Substitutions in a nanobody against a bacterial GNAT family N-acetyltransferase

A glutamate near the end of a helix marked the site on this target, a bacterial GNAT family N-acetyltransferase. Beside it lay an alanine-rich helix face and the edge of the N-terminal strand, with several arginines around the margin. All structures and binding outcomes described here came from computation, and none was measured.

Target sequence: MAAIEIHPATPERWSDLERLFGPNGANSGCWCMWWRLTRSEWSAARGAGARAMLKRLVKRGAPPPGLLAYVAGDCVGWCALAPRVDYPVLDRSRNLAPVDDAPVWSLTCFFVKRGWRRKGVTAALIAGAIAAAREAGAPMLEAYPWDPHGAKSSGTVFTGLASTFERLGFREVARRAPQRPILRLRL

Starting nanobody: QVQLQESGGGLVQPGGSLRLSCAASGRTSNIPQDSWFRQAPGKEREFVAVAYSSRGEKFYADSVQGRFTVSRDDAKNTVYLQMNSLKPEDTAVYYCAIAIRIAPGSYVFYWGQGTQVTVSA

Co-folded model of the target and the binder:
Amino acid sequence: MAAIEIHPATPERWSDLERLFGPNGANSGCWCMWWRLTRSEWSAARGAGARAMLKRLVKRGAPPPGLLAYVAGDCVGWCALAPRVDYPVLDRSRNLAPVDDAPVWSLTCFFVKRGWRRKGVTAALIAGAIAAAREAGAPMLEAYPWDPHGAKSSGTVFTGLASTFERLGFREVARRAPQRPILRLRL
Amino acid sequence: QVQLQESGGGLVQPGGSLRLSCAASGRTSNIPQDSWFRQAPGKEREFVAVAYSSRGEKFYADSVQGRFTVSRDDAKNTVYLQMNSLKPEDTAVYYCAIAIRIAPGSYVFYWGQGTQVTVSA
Repeated sequence: MAAIEIHPATPERWSDLERLFGPNGANSGCWCMWWRLTRSEWSAARGAGARAMLKRLVKRGAPPPGLLAYVAGDCVGWCALAPRVDYPVLDRSRNLAPVDDAPVWSLTCFFVKRGWRRKGVTAALIAGAIAAAREAGAPMLEAYPWDPHGAKSSGTVFTGLASTFERLGFREVARRAPQRPILRLRL
Repeated sequence: QVQLQESGGGLVQPGGSLRLSCAASGRTSNIPQDSWFRQAPGKEREFVAVAYSSRGEKFYADSVQGRFTVSRDDAKNTVYLQMNSLKPEDTAVYYCAIAIRIAPGSYVFYWGQGTQVTVSA
């Protein structure tokens, strides 16, 4: 199995992220900005606006808005990782509102290059997020994956599957929507 | 680079014990995280155990909690998985994985080649 390098999305790596997301901006012009924007901001920004916002976050340098996965120098994956407070959508969601007062860092969004899916890139990104968050002093990680409960998954792979996180040691702490558990890993 | 060599697998009766070893060689440094995963035929690779060096914390999958113990010998750059009270459902190829920090916030993840554990039914 090839080694996977995990790096923070630093200013020097913006072009790798831009190339990874491609002309579709990951999915339908999202640029992984949906979690950070109000509904009206999202409607206005989708596409070029979201790209510019993500670029600004990356170019600011610290904190990086996520992690990139590389195999043999090729950027093949992304995950969004930041303190929960950076994702106001979570507080406005009835189903994803805070479980408690614990400070957490959130893993909200994944993108894996076509041809690299189902080859361990998501697992490496989650493992890298664990290591990076621990290094940064975060006490806990939180994730909001899709759990199909036997139903076939359709298009929610961008938050990851609950089973993938559970296989990496995350445990469910709440389930207000049947297919959207809140999972945590203490660091 | 880094090479991982697992050993200690084999055939064992239910209720028996095995100790897996994972020796790391090559350009190694302090390893902030070492993990064990397993893959049964026709199934996806699943988490078994993880140990973090910073606080000595260890976490286990629910299915192995209380039966498996991860440990490490830093002098030998070797990670161990002690497996007790083995069950047929523990039959799998077991992989070690390590993270090596290569810069602030940057890691390389290496996986071993795997060692077969078979618990006879």

Numbering ran sequentially along each chain and followed no antibody scheme. In the starting model, the binder's CDR3 lay along the target's strand, with Tyr107 and Phe109 pairing backbone to backbone with target Ile6 and Ile4. The target's glutamate, Glu135, met binder Arg101, Tyr107 and the backbone of Gly105. CDR2 sat near target Arg134, while the binder's framework residues Glu44 and Asp62 formed salt bridges with target Arg167 and Arg171. Each round made substitutions in the current lead, the best nanobody up to that point.

1. The first round changed glutamate 57 to arginine in CDR2 and glycine 105 to phenylalanine in CDR3. Glu57 had formed a salt bridge with target Arg134, and Gly105 a backbone hydrogen bond to target Glu135. For this variant, predicted binding improved over the starting design, and it became the current lead. Phe105 kept the hydrogen bond and settled against target Pro8, Ala132, Glu135 and Ala136. Arg57 gave up the salt bridge and lay against target Arg186 despite their like charges. Covering a largely nonpolar patch with a ring seemed the likelier source of the gain, although neither substitution was tested alone.

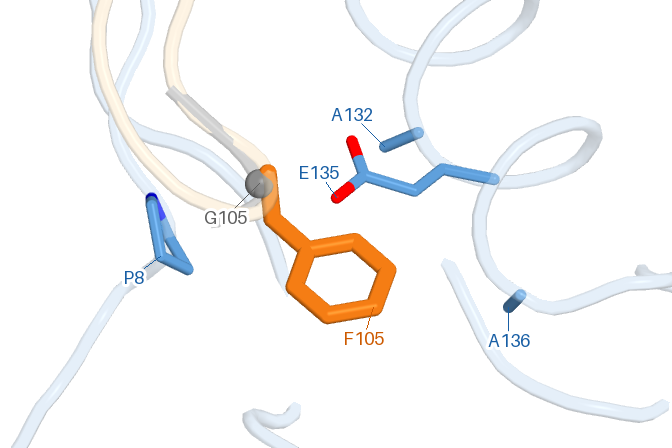
Glycine 105 to phenylalanine, with the old residue in gray, the new side chain in orange and target Pro8, Ala132, Glu135 and Ala136 in blue. Each close-up shows one of several predicted models, with close polar atoms joined by dashes; the text goes by what most predictions agree on, which may be fewer bonds.

2. This round changed phenylalanine 59 to glutamine in CDR2 and arginine 101 to glutamine in CDR3. Phe59 had rested on target Gly169 and Leu185, and Arg101 had lain against target Glu135 in a salt bridge. Relative to the current lead, the pair seemed to leave modelled complex formation about the same, and it was not kept. Gln59 hydrogen-bonded to the backbone of target Arg186 and Gln101 to Glu135, while binder Arg57 came near the like charge of target Arg134. The new hydrogen bonds may have roughly repaid what was lost.

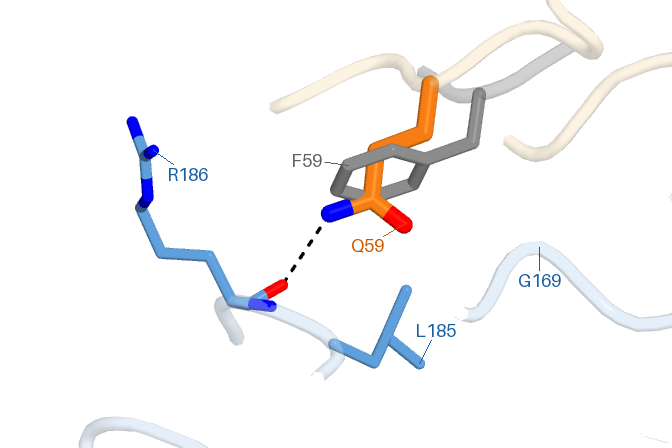
Phenylalanine 59 to glutamine, beside target Gly169, Leu185 and Arg186.

3. The substitution was phenylalanine 109 to asparagine in CDR3. Besides its backbone pairing with target Ile4, Phe109 had set its ring against target Ile6, Ala127 and Gly128. The variant was predicted to be a poorer binder than the current lead and was dropped. Asn109 retained only the backbone pairing, which suggested that a short polar side chain could not cover the nonpolar surface between strand and helix.

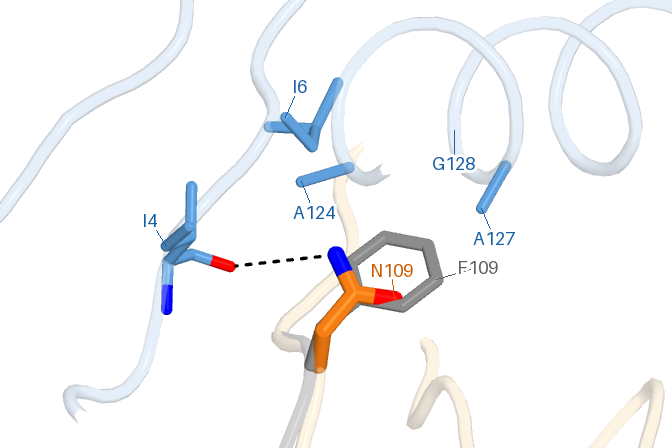
Phenylalanine 109 to asparagine, among target Ile4, Ile6, Ala124, Ala127 and Gly128.

4. Tyrosine 52 to lysine in CDR2 was combined with phenylalanine 105 to aspartate. Tyr52 had leaned on target Ile130 and Arg134, and Phe105 had covered the target patch around Pro8 and Ala132. The pair left the binder's computed hold far looser than that of the current lead, which stayed in place. The variant could not be reliably positioned on the target, so its contacts were unknown. Both substitutions put a charge where an aromatic ring had packed, and either could have been responsible.

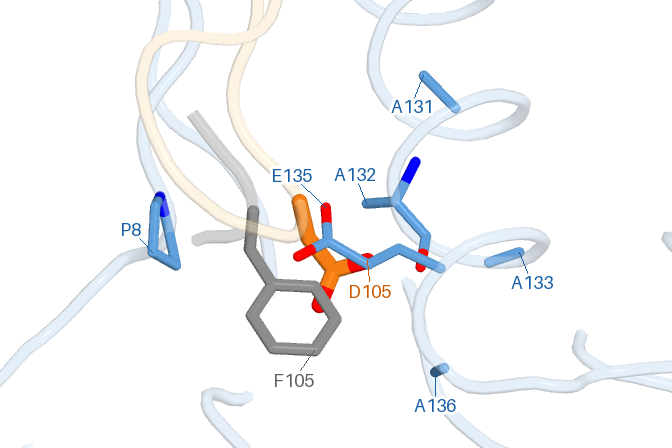
Phenylalanine 105 to aspartate, laid onto the earlier design's pose near target Pro8, Ala132, Glu135 and Ala136.

5. This round changed serine 106 to phenylalanine in CDR3. Ser106 had sat against target His7 and hydrogen-bonded to it. Predicted binding deteriorated sharply from that of the current lead, and the variant was discarded. No dependable model of the complex emerged. A bulky ring may have lacked room beside His7 and disturbed the neighboring strand pairing.

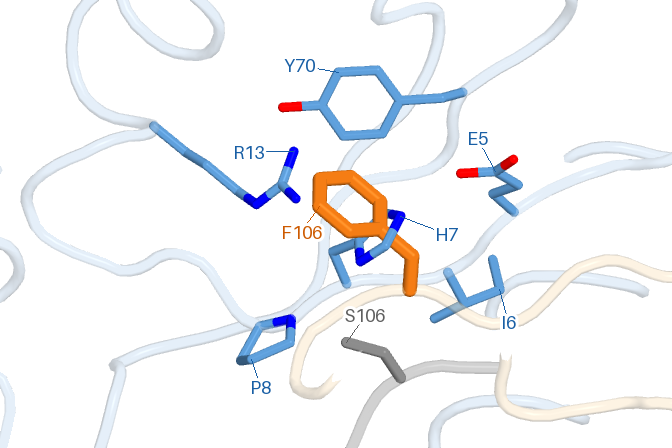
Serine 106 to phenylalanine, laid onto the earlier design's pose near target Glu5, His7, Arg13 and Tyr70.

6. The substitution was alanine 99 to leucine, at a CDR3 position that had made no consistent contact with the target. In the prediction it strongly favored complex formation relative to the current lead, and it was carried forward. Leu99 reached target Ala127. Nearby, binder Tyr107 gained packing against target Ile6, and binder Phe109 shifted from target Ile6 and Gly128 to Ala124. Binder Arg57 no longer lay against target Arg186. The longer nonpolar side chain probably filled space over the helix that two facing alanines had left empty.

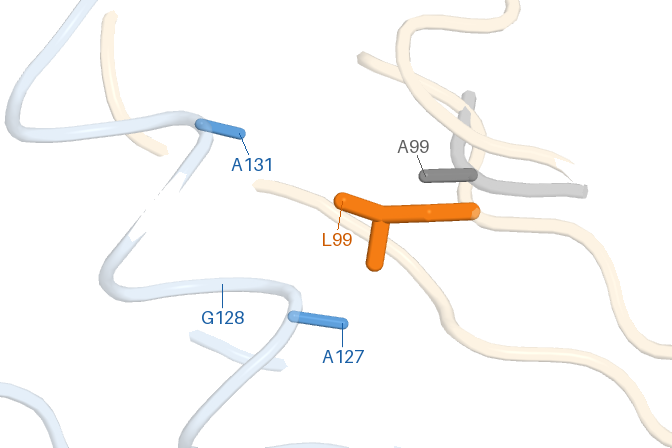
Alanine 99 to leucine, facing target Ala127, Gly128 and Ala131.

7. Arginine 55 to glycine in CDR2 came with phenylalanine 105 to proline. Arg55 had only grazed target Leu187, whereas Phe105 had covered target Ala132, Glu135 and Ala136 and hydrogen-bonded to Glu135 through its backbone. The result was predicted to bind less well than the current lead and was set aside. Gly55 made no lasting contact. Pro105 touched target Pro8 and Ala132 but lost the hydrogen bond, as expected of a residue with no backbone NH. That loss and the smaller ring were plausible causes, though added flexibility at Gly55 could also have mattered.

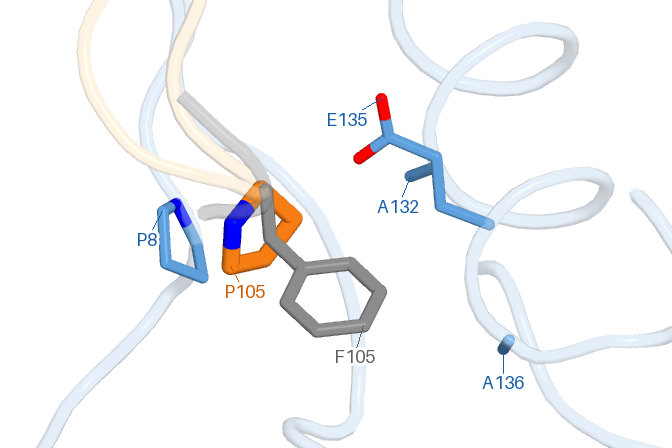
Phenylalanine 105 to proline, beside target Pro8, Ala132, Glu135 and Ala136.

8. This round changed glutamine 33 to phenylalanine in CDR1 and proline 104 to asparagine in CDR3. Gln33 had rested on target Ala127, and Pro104 had brushed target Glu135. The modelled hold was looser than the current lead's, so neither substitution was kept. Phe33 contacted both Ala127 and Leu168 of the target, and Asn104 stayed at the fringe of Glu135. These contacts did not explain the decline.

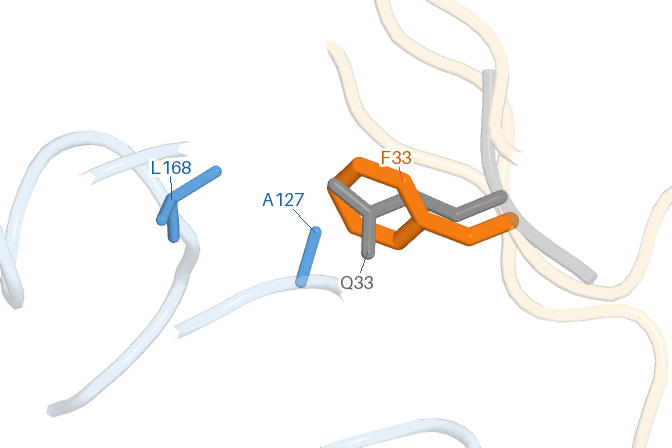
Glutamine 33 to phenylalanine, with target Ala127 and Leu168.

9. Proline 104 to aspartate was paired with phenylalanine 105 to serine. Pro104 had scarcely reached target Glu135, while Phe105 had lain across it and target Ala132 and Ala136. For this variant, computed binding deteriorated, and the current lead was retained. Asp104 put a negative charge near Glu135. Ser105 kept the backbone hydrogen bond but packed only against target Pro8. Charge repulsion, loss of the ring's coverage, or both could have accounted for the result.

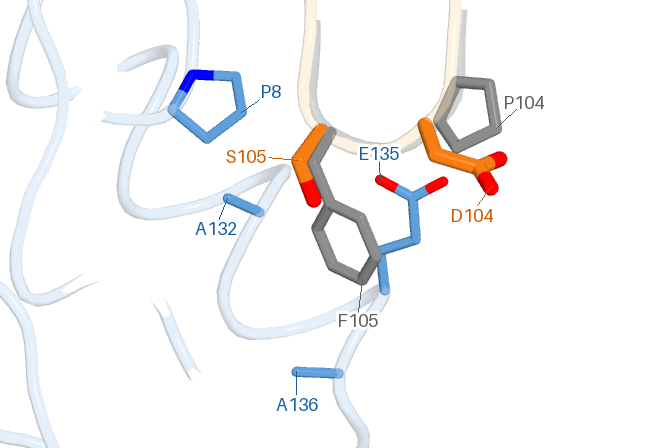
Proline 104 to aspartate and phenylalanine 105 to serine, near target Pro8, Ala132, Glu135 and Ala136.

10. The substitutions were tyrosine 107 to lysine and valine 108 to tryptophan, both in CDR3. Tyr107 had paired with the backbone of target Ile6, nestled against Ile6, Ala131 and Ala132, and hydrogen-bonded to Glu135 and the backbones of those alanines. Val108 had touched target Glu5. Relative to the current lead, the pair was predicted to disfavor complex formation heavily and was rejected. No trustworthy bound arrangement was found. Lysine was probably ill suited to the tyrosine's nonpolar niche, but the bulk of Trp108 could not be excluded as a cause.

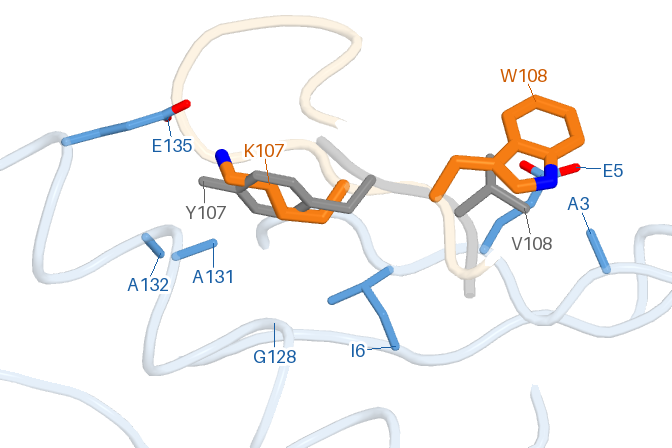
Tyrosine 107 to lysine and valine 108 to tryptophan, with target Glu5, Ile6, Ala131, Ala132 and Glu135.

11. This round changed tyrosine 107 to tryptophan, replacing the ring that had sat between target Ile6, Ala131 and Ala132 and hydrogen-bonded to the helix. The variant was predicted to be about as good a binder as the current lead, so tyrosine stayed. Trp107 preserved the strand pairing and packing but lost the hydrogen bonds to target Ala131, Ala132 and Glu135. Aromatic packing therefore seemed more important than the hydroxyl, unless the larger ring made up for its absence.

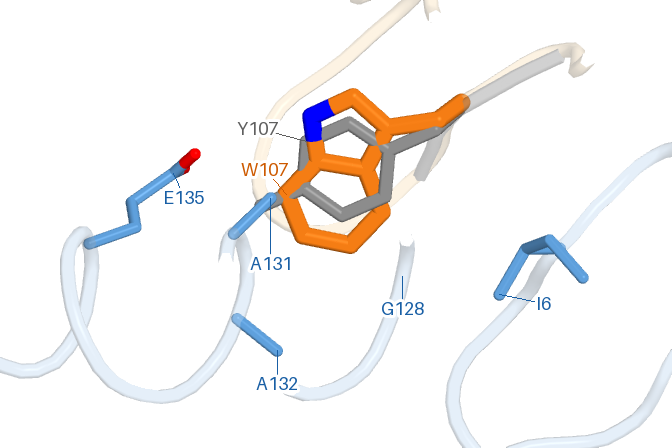
Tyrosine 107 to tryptophan, among target Ile6, Gly128, Ala131, Ala132 and Glu135.

12. Proline 32 to leucine in CDR1 was combined with arginine 55 to asparagine. The old residues had made only glancing contact, Pro32 with target Ala131 and Arg55 with target Leu187. The pair left the predicted hold tighter than the current lead's, and both were carried forward. Leu32 still only skimmed Ala131, and Asn55 lightly met target Arg134 and Leu187, while binder framework Phe37 gained contact with target Ala123. These small changes offered no clear explanation. Less positive charge near Arg134 or a subtle resettling of CDR1 might have helped.

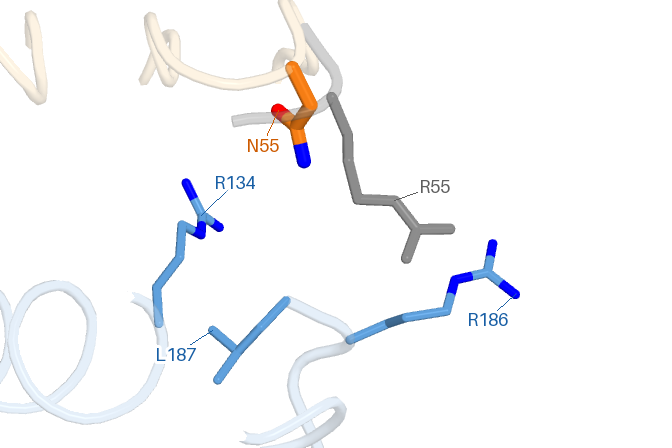
Arginine 55 to asparagine, near target Arg134, Arg186 and Leu187.

13. Proline 104 to asparagine was tried alone, where Pro104 had just brushed target Glu135. Predicted binding persisted essentially unchanged, and the current lead stood. Asn104 was as peripheral as the proline had been. This pointed to Phe33 as the likelier liability in round 8, although the lead had since changed at neighboring position 32 and at position 55.

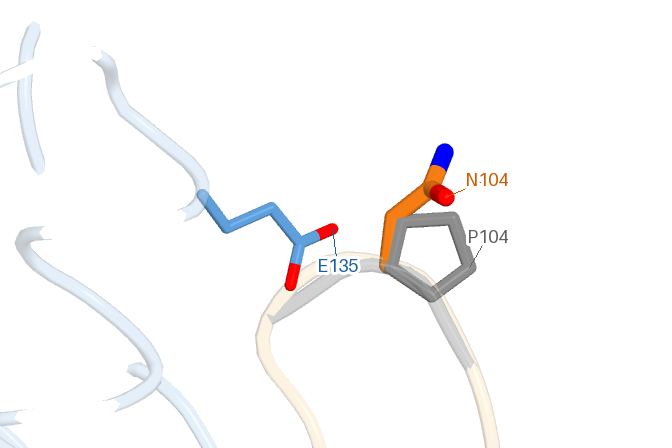
Proline 104 to asparagine, beside target Glu135.

14. This round joined proline 104 to asparagine with valine 108 to threonine. Pro104 had grazed target Glu135, and Val108 had rested on target Glu5. Relative to the current lead, modelled complex formation seemed unaffected, and the pair was not adopted. Asn104 remained marginal, Thr108 made only faint contact with target Ala3, Ile4 and Glu5, and binder Tyr107 picked up target Gly128. Threonine, branched like valine, probably supported the same extended backbone.

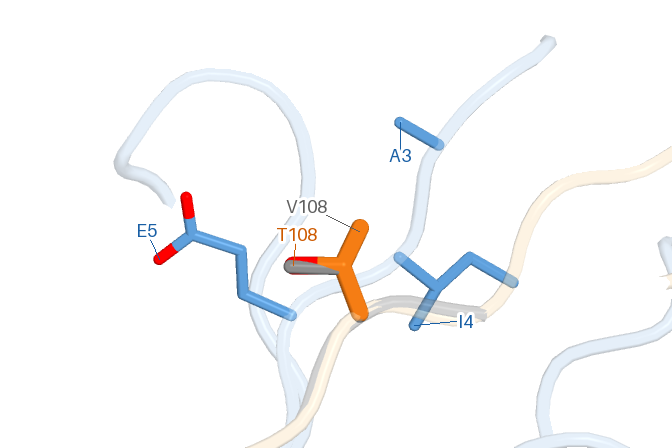
Valine 108 to threonine, along target Ala3, Ile4 and Glu5.

15. Isoleucine 31 to alanine in CDR1 accompanied valine 108 to threonine. Ile31 had lacked any stable target contact, and Val108 had touched target Glu5. The variant was expected to bind much like the current lead, which was retained. Ala31 stayed clear of the target, Thr108 again only skimmed the strand, and binder Glu46 lost its packing against target Arg167. Neither that packing nor the bulk of Ile31 appeared essential.

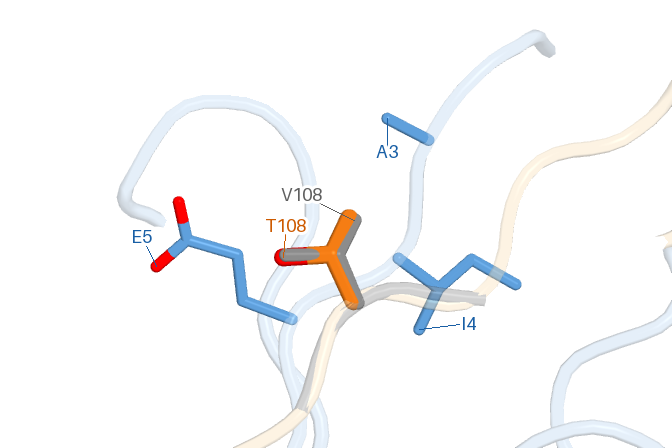
Valine 108 to threonine in this variant, with target Ala3, Ile4 and Glu5.

16. The substitutions were proline 104 to leucine and serine 106 to threonine. Pro104 had lain at the fringe of target Glu135, and Ser106 had touched and hydrogen-bonded to target His7. The computed hold remained about that of the current lead, and neither was kept. Leu104 hardly engaged Glu135, and Thr106 stayed against His7 without the hydrogen bond. Packing also lapsed between binder Phe105 and target Pro8, and between binder Glu46 and target Arg167. Taken with round 5, this suggested that small size mattered more at position 106 than the hydrogen bond.

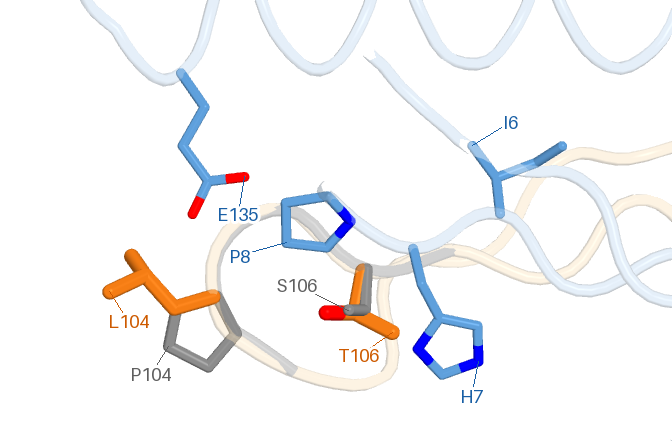
Serine 106 to threonine and proline 104 to leucine, with target Ile6, His7, Pro8 and Glu135.

17. This round changed leucine 99 to glutamine and tyrosine 107 to lysine. Leu99 had covered target Ala127, and Tyr107 had linked target Ile6 with Ala131, Ala132 and Glu135 on the helix. Predicted binding deteriorated greatly, and the current lead was retained. The variant found no credible placement on the target. Both substitutions put polar groups over nonpolar surface. Lys107 was a suspect shared with round 10, but it was never tested alone.

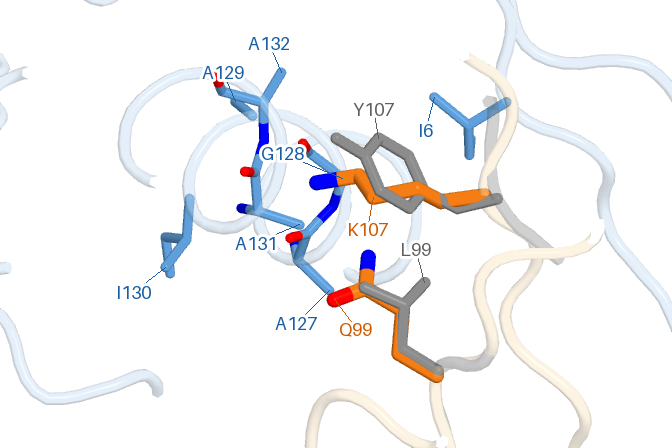
Leucine 99 to glutamine and tyrosine 107 to lysine, laid onto the earlier design's pose near target Ile6, Ala127, Ala131 and Ala132.

The best design overall was the lead from round 12. It carried proline 32 to leucine, arginine 55 to asparagine, glutamate 57 to arginine, alanine 99 to leucine and glycine 105 to phenylalanine. It was predicted to bind far better than the starting nanobody, and its interface was modelled with confidence.

Final nanobody: QVQLQESGGGLVQPGGSLRLSCAASGRTSNILQDSWFRQAPGKEREFVAVAYSSNGRKFYADSVQGRFTVSRDDAKNTVYLQMNSLKPEDTAVYYCAILIRIAPFSYVFYWGQGTQVTVSA

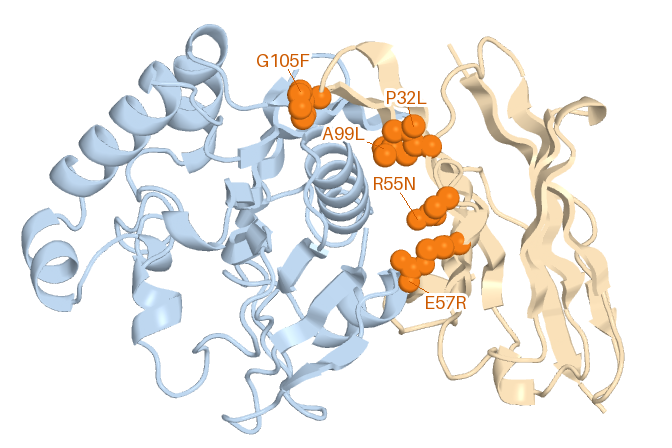
The whole final complex, with the target in pale blue, the binder in pale orange and the side chains that differ from the start as orange spheres.

The predictions favored a binder whose CDR3 paired with the target's strand at Ile4 and Ile6 and covered the adjoining helix with large nonpolar side chains. On the binder, that meant leucine at 99, phenylalanine at 109, tyrosine or tryptophan at 107, and phenylalanine at 105 with its backbone NH available to target Glu135. Binder position 106 suited a small residue such as serine or threonine, 108 accepted valine or threonine, and 104 tolerated the uncharged replacements tried. Around this core, the best design kept binder Gln33 on target Ala127, binder Tyr52 on target Ile130, and acidic framework residues opposite target Arg118, Arg167 and Arg171. The predictions went against a bulky ring at binder position 106 and a small polar residue at 109. On the evidence of paired substitutions only, they also disfavored lysine at 52 or 107, glutamine at 99, phenylalanine at 33, loss of the ring at 105, and aspartate at 104 or 105, beside the target's Glu135.